# Side-chain substitutions in a minibinder against a HIRAN domain protein

The target was a HIRAN domain protein from Catenibacterium sp. CAG:290, and the sequence used may represent a single domain of it. The binding site lay mainly on strands and loops, where hydrophobic side chains sat among charged residues and exposed backbone groups.

Target sequence: MSLTDIAGTRYVDNQDVFKRLEKNDPLLLEREADNEYDSNAIKVLTMDGEKLGYIPKSDNDIFCRLMDAGKIIHARVYSCYKENYDPWYVSIKICMIDF

Starting binder sequence: MARRAAREARLVVRGREYEIPEEALSALGMEDLVDERGEVRDPDEFLRRLARFVLRSEQQRRQVERLVDEGLFEEIVRAAEAMR

Predicted starting complex, target first:
């Protein structure tokens, strides 16, 4: 179980999605193995498929390795807030299911 | 054994009963459709949500396949095909 911040929230087209997030809301994690800038990129989505950002590059290597080893990784909203003109700050709790 | 960690949802599809472990419910974000006794409050919506996961991407399809038993997965795929 890990706590991490989402990167790239400022680049999400519909910023209103962040206003709907509540603590413990389930989230989807999706590899973007074909990402031209980072083959380890992991996208974070709402359950409706709306993009929220990415797992930071500093954290994504271990989660990519776990996913490649067959582990199911899932996430839940831990906190979500915005200060004035800053981007949305979203922290998530990442959990692993071991089969 | 951790009794609360092993709670399961029960779903009947086409006359057959399926069980979904609490861990799988958590990973799929489906707890809101299951009551305190483990019964699915809206079986059609439960199945439709799983079908929508299958339709979103191959990654999500494989995750659903690994989290539910084979028979239920076949029903989810059937529901997904009916939604197209």
């Amino acid at each position: 179980m890990s706590l991490t911040d989402i990167a790239g929230t400022r680049y999400v087209d519909n910023q209103d999605v962040f206003k709907r997030l509540e603590k413990n809301d389930p989230l989807l994690l999706e590899r973007e193995a074909d990402n031209e800038y980072d083959s380890n990129a992991i996208k974070v989505l709402t359950m409706d498929g709306e993009k929220l950002g990415y797992i930071p590059k500093s954290d994504n290597d271990i989660f990519c390795r776990l996913m490649d080893a067959g582990k199911i990784i899932h996430a839940r909203v831990y906190s979500c807030y915005k200060e004035n003109y800053d981007p949305w700050y979203v922290s998530i709790k990442i959990c692993m299911i071991d089969f | 054994m951790a009794r609360r960690a092993a709670r399961e949802a029960r779903l009947v599809v086409r006359g057959r009963e399926y069980e979904i472990p609490e861990e799988a419910l958590s990973a799929l974000g489906m707890e809101d459709l299951v009551d305190e006794r483990g019964e699915v409050r809206d079986p059609d919506e439960f199945l439709r949500r799983l079908a929508r996961f299958v339709l979103r991407s191959e990654q999500q399809r494989r995750q659903v396949e690994r989290l539910v038993d084979e028979g239920l997965f076949e029903e989810i795929v059937r529901a997904a095909e009916a939604m197209r």

The 84-residue minibinder approached this surface with three helices and adjoining loops. Each design added one substitution to the current lead, the best binder up to that point, and was compared with it. All structures and binding outcomes were computational estimates, and none was measured.

## 1. G29R

The first substitution put arginine in place of G29, a binder loop residue that only grazed target P26 and R76. Edited by G29R, the binder was predicted to bind less strongly than the starting sequence. It could not be placed reliably on the target, and the change was dropped. Repulsion from target R76, or the loss of glycine's backbone freedom, may have been responsible.

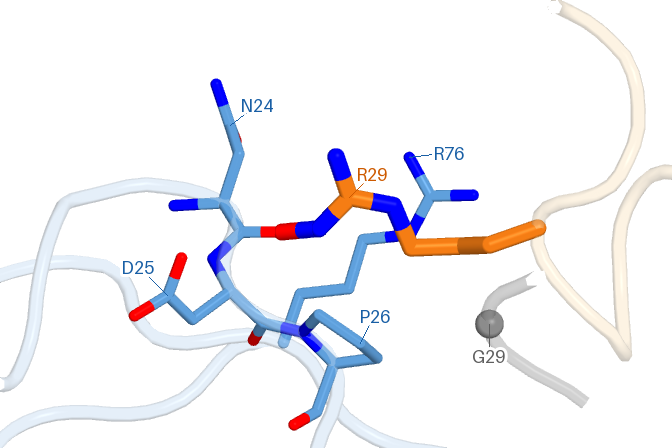
G29R near target N24, D25, P26 and R76, with the old side chain gray, the new one orange and target residues blue. These views use one predicted model apiece and draw its polar contacts as dashes; only those that persist from model to model count as bonds in the text.

## 2. F53I

In binder helix 2, F53 rested against target M47 and was exchanged for isoleucine. The computed binding call for F53I was a loss, so phenylalanine stayed. No dependable complex emerged. Isoleucine is also hydrophobic, but it branches next to the backbone, which may have suited the helix or the local packing poorly.

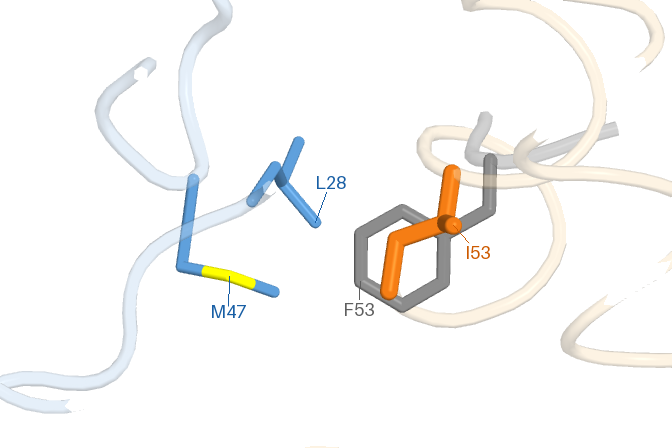
F53I beside target L28 and M47.

## 3. L67H

Histidine replaced L67 of binder helix 3, which lay against target I72 and F99. Given L67H, binding was expected to be diminished, and leucine was kept. The variant's position was uncertain, but a polar ring would plausibly be a poor partner for these hydrophobic side chains.

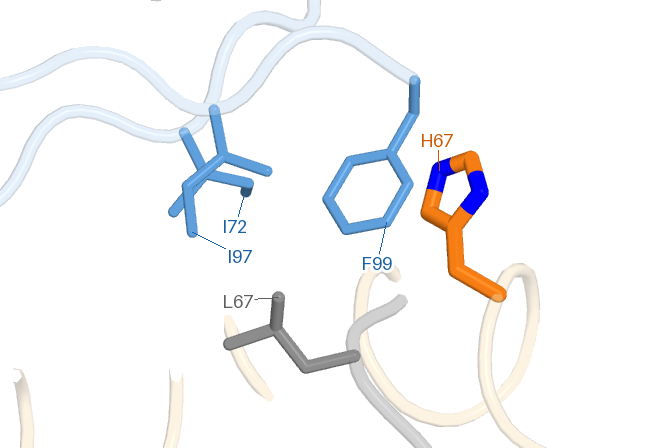
L67H, laid onto the earlier design's pose, with target I72, I97 and F99.

## 4. E23M

Binder E23, in helix 1, leaned on target I97 and was changed to methionine. The E23M variant and the current lead were predicted to bind about equally, and the substitution was not adopted. Methionine met the same isoleucine, suggesting that this contact relied on the side chain's carbon atoms more than on its charge.

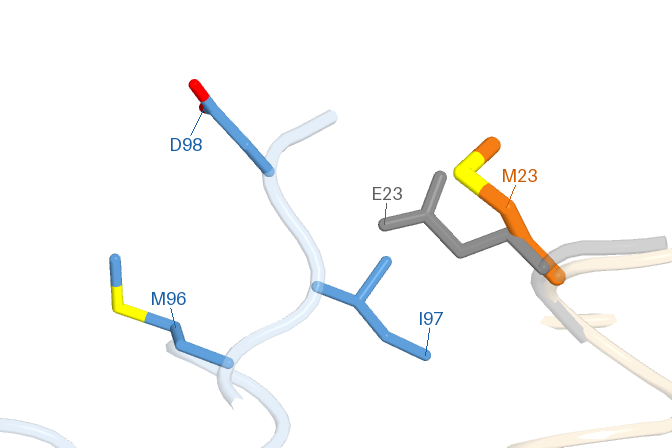
E23M alongside target M96, I97 and D98.

## 5. R56M

Methionine was next placed at R56 in binder helix 2, where arginine donated a hydrogen bond to the backbone of target M47. With R56M in place, the target was predicted to be engaged less well than by the current lead, which was retained. No clear binding arrangement was found, perhaps because a methionine side chain cannot supply that hydrogen bond.

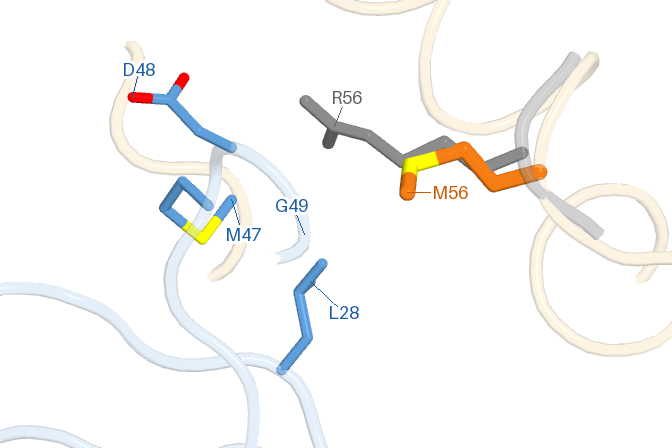
R56M, superimposed on the earlier design's pose, with target L28, M47, D48 and G49.

## 6. L67A

This design shortened binder L67, the partner of target I72 and F99, to alanine. So edited, the binder was expected to hold the target less strongly, and the change was discarded. The complex was poorly defined. A methyl group probably could not reach the hydrophobic surface that leucine had covered.

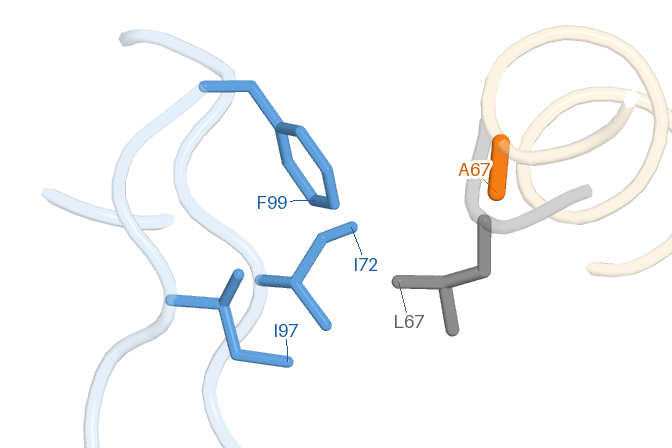
L67A, overlaid on the earlier design's pose, with target I72, I97 and F99.

## 7. A27Y

Tyrosine was introduced at A27 in binder helix 1, where alanine sat against target H74 and I97. The prediction for A27Y was a loss of binding, and alanine remained. The variant had no trustworthy placement, possibly because the helix lay too close to the target to admit an aromatic ring here.

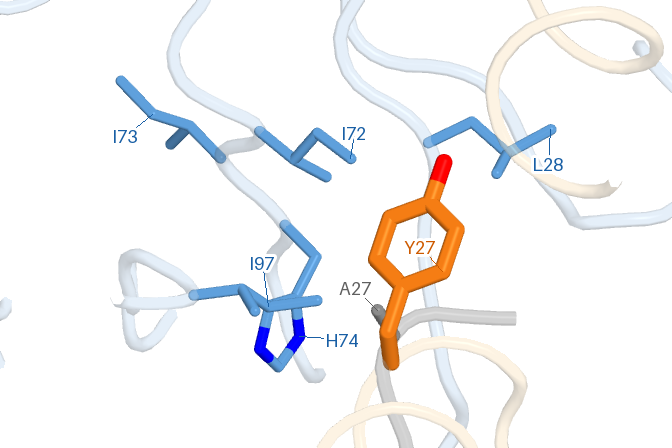
A27Y among target L28, I72, I73, H74 and I97.

## 8. Q63N

Binder Q63, which contacted target I72 from helix 3, became asparagine. Given Q63N, the calculation pointed to diminished binding, leaving the current lead unchanged. New contacts could not be assigned with confidence. Asparagine keeps the amide but is a methylene shorter, so reach toward target I72 may have mattered.

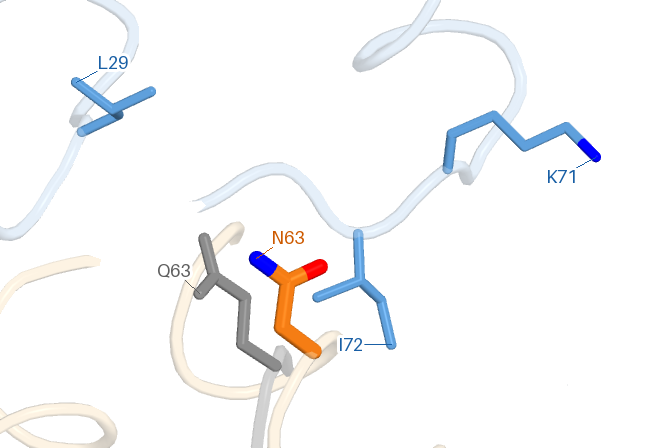
Q63N near target L29, K71 and I72.

## 9. L67F

Phenylalanine took the place of binder L67, next to target I72 and F99. Compared with the current lead, the L67F variant was predicted to bind more weakly and was set aside. Its docking was unresolved. Taken with histidine and alanine, this result suggested that the position needed leucine's size and shape as well as its hydrophobicity.

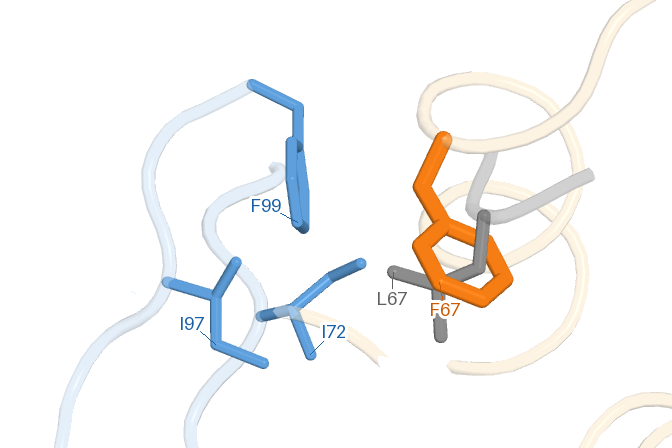
L67F with target I72, I97 and F99.

## 10. S26Y

In binder helix 1, S26 hydrogen-bonded to target R76 through both its backbone and its side chain, and was changed to tyrosine. With S26Y in place, modelled engagement of the target improved, and this design became the current lead.

Binder Y26 kept the backbone hydrogen bond and lay against target H74 and R76. The broad ring probably offered these flat side chains enough surface to outweigh the loss of serine's side-chain bond. Elsewhere, binder Q59 gained a hydrogen bond to the backbone of target L29 and ceased packing against target R31, while binder S57 lost its hydrogen bond to target E30.

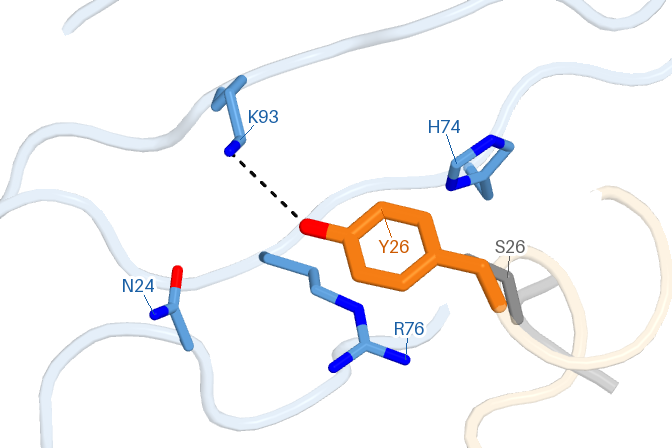
S26Y amid target N24, H74, R76 and K93.

## 11. A27V

On the lead carrying Y26, valine replaced binder A27, which touched target H74 and I97. Edited by A27V, the binder was predicted to bind less strongly, so alanine was kept. Valine touched the same residues, and the contacts alone did not explain the loss. As with tyrosine here, extra bulk may have been hard to accommodate.

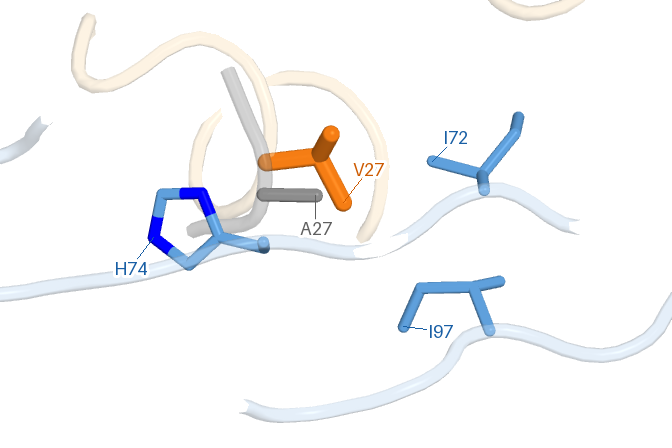
A27V beside target I72, H74 and I97.

## 12. Q60F

Binder Q60, in helix 3, made only glancing contact with target L28 and L29 and was replaced by phenylalanine. The computed call for Q60F was a large loss, and the current lead stood. No credible bound structure was obtained. The ring may have lacked room among the side chains then surrounding it.

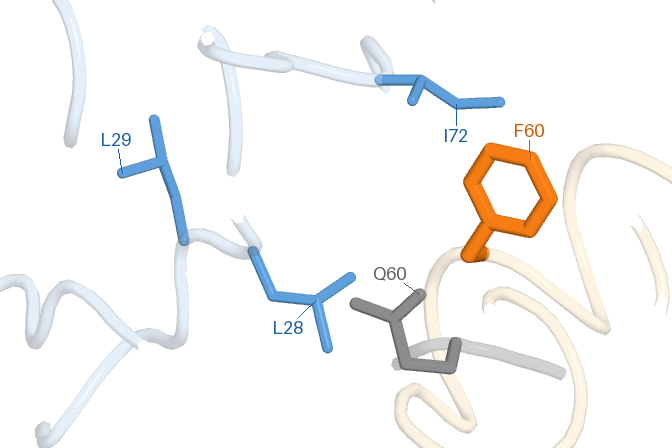
Q60F near target L28, L29 and I72.

## 13. F53L

Leucine was substituted for binder F53, the helix 2 residue resting on target M47. Given F53L, binding was expected to improve, and the design became the current lead, carrying both Y26 and L53.

Binder L53 reached target L28 as well as M47, although binder R56 now lay near the like charge of target K43. Leucine branches farther from the backbone than isoleucine and may have fitted this patch better than either isoleucine or phenylalanine. Isoleucine, however, had been tested before S26Y, so that comparison was imperfect.

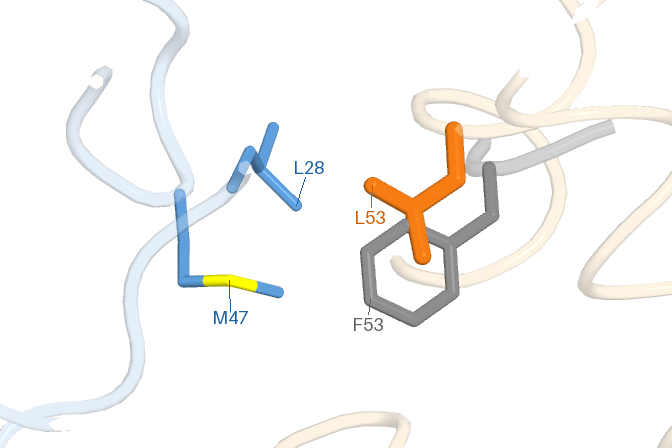
F53L beside target L28 and M47.

## 14. A27V

On the lead carrying Y26 and L53, valine again replaced binder A27, still in contact with target H74 and I97. Against the current lead, this variant was predicted to bind far more weakly and was rejected. Valine retained alanine's partners, but binder Q59 no longer packed against target E30. A larger residue at this close approach may have shifted the binder enough to disturb a distant contact.

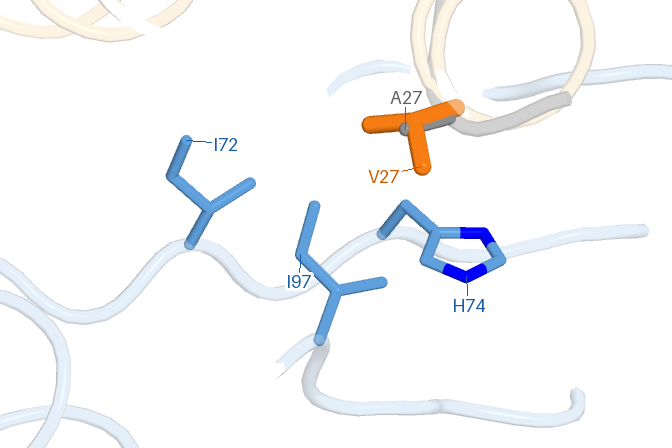
A27V with target I72, H74 and I97.

## 15. Q60F

On the same lead, phenylalanine again replaced binder Q60, which by then hydrogen-bonded to the backbone of target L29. With Q60F in place, the target was predicted to be engaged better, and this design became the current lead.

The ring spread across target L28, L29 and E30, apparently compensating for the lost hydrogen bond. Binder L53 gave up its packing against target M47, as did binder Q59 against target E30. The backgrounds of designs 12 and 15 differed only by F53L, so the effect of F60 depended on binder position 53. One interpretation is that the smaller leucine left room for a ring near target L28.

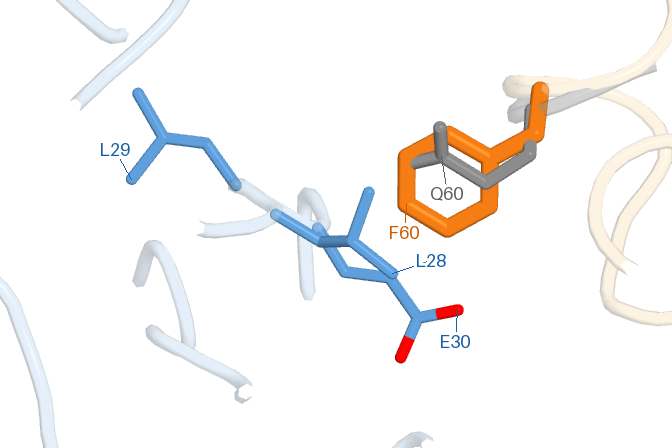
Q60F alongside target L28, L29 and E30.

## 16. R66L

Binder R66, in helix 3, hydrogen-bonded to the backbone of target G70 and lay along target I72; it was changed to leucine. Edited by R66L, the binder was predicted to bind far less strongly, and arginine was retained. The bound geometry was uncertain. Leucine lacks arginine's reach and side-chain hydrogen-bond donors, which likely cost the link to the target loop.

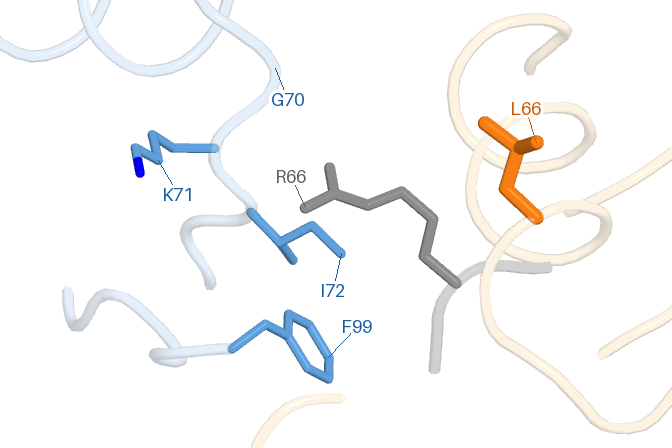
R66L, laid onto the earlier design's pose, with target G70, K71, I72 and F99.

## The final design and the target's preferences

The best overall was design 15, combining S26Y, F53L and Q60F. Its interface was modelled with confidence, and its predicted binding was far better than that of the starting binder.

Final binder sequence: MARRAAREARLVVRGREYEIPEEALYALGMEDLVDERGEVRDPDEFLRRLARLVLRSEQFRRQVERLVDEGLFEEIVRAAEAMR

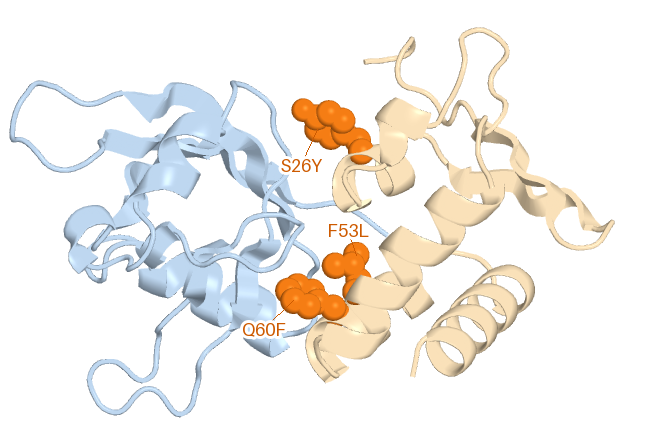
The whole final complex, with the target pale blue, the binder pale orange and side chains that differ from the start shown as orange spheres.

In binder helix 1, the predictions favored tyrosine at position 26, against target H74 and R76, and a small alanine at 27, where valine and tyrosine both fared worse. Position 23 accepted glutamate or methionine. In the adjoining loop, binder E31 formed a salt bridge with target R76 but was never varied.

Around target L28, the preferred binder combination was leucine at 53 with phenylalanine at 60, whereas phenylalanine at both was strongly disfavored. Binder position 67, facing target I72, I97 and F99, favored leucine over the smaller, polar and aromatic alternatives tried.

Long polar side chains completed the interface. Binder Q63 and R66 lay against target I72, with R66 also bonding to the backbone of target G70, and the untested binder Q59 bonded to the backbone of target L29 and R31. Binder R56 ended in a salt bridge with target E30, resting on target L45 and still near target K43. The predictions argued against shortening binder Q63, making R56 or R66 hydrophobic, or placing arginine at 29 or isoleucine at 53.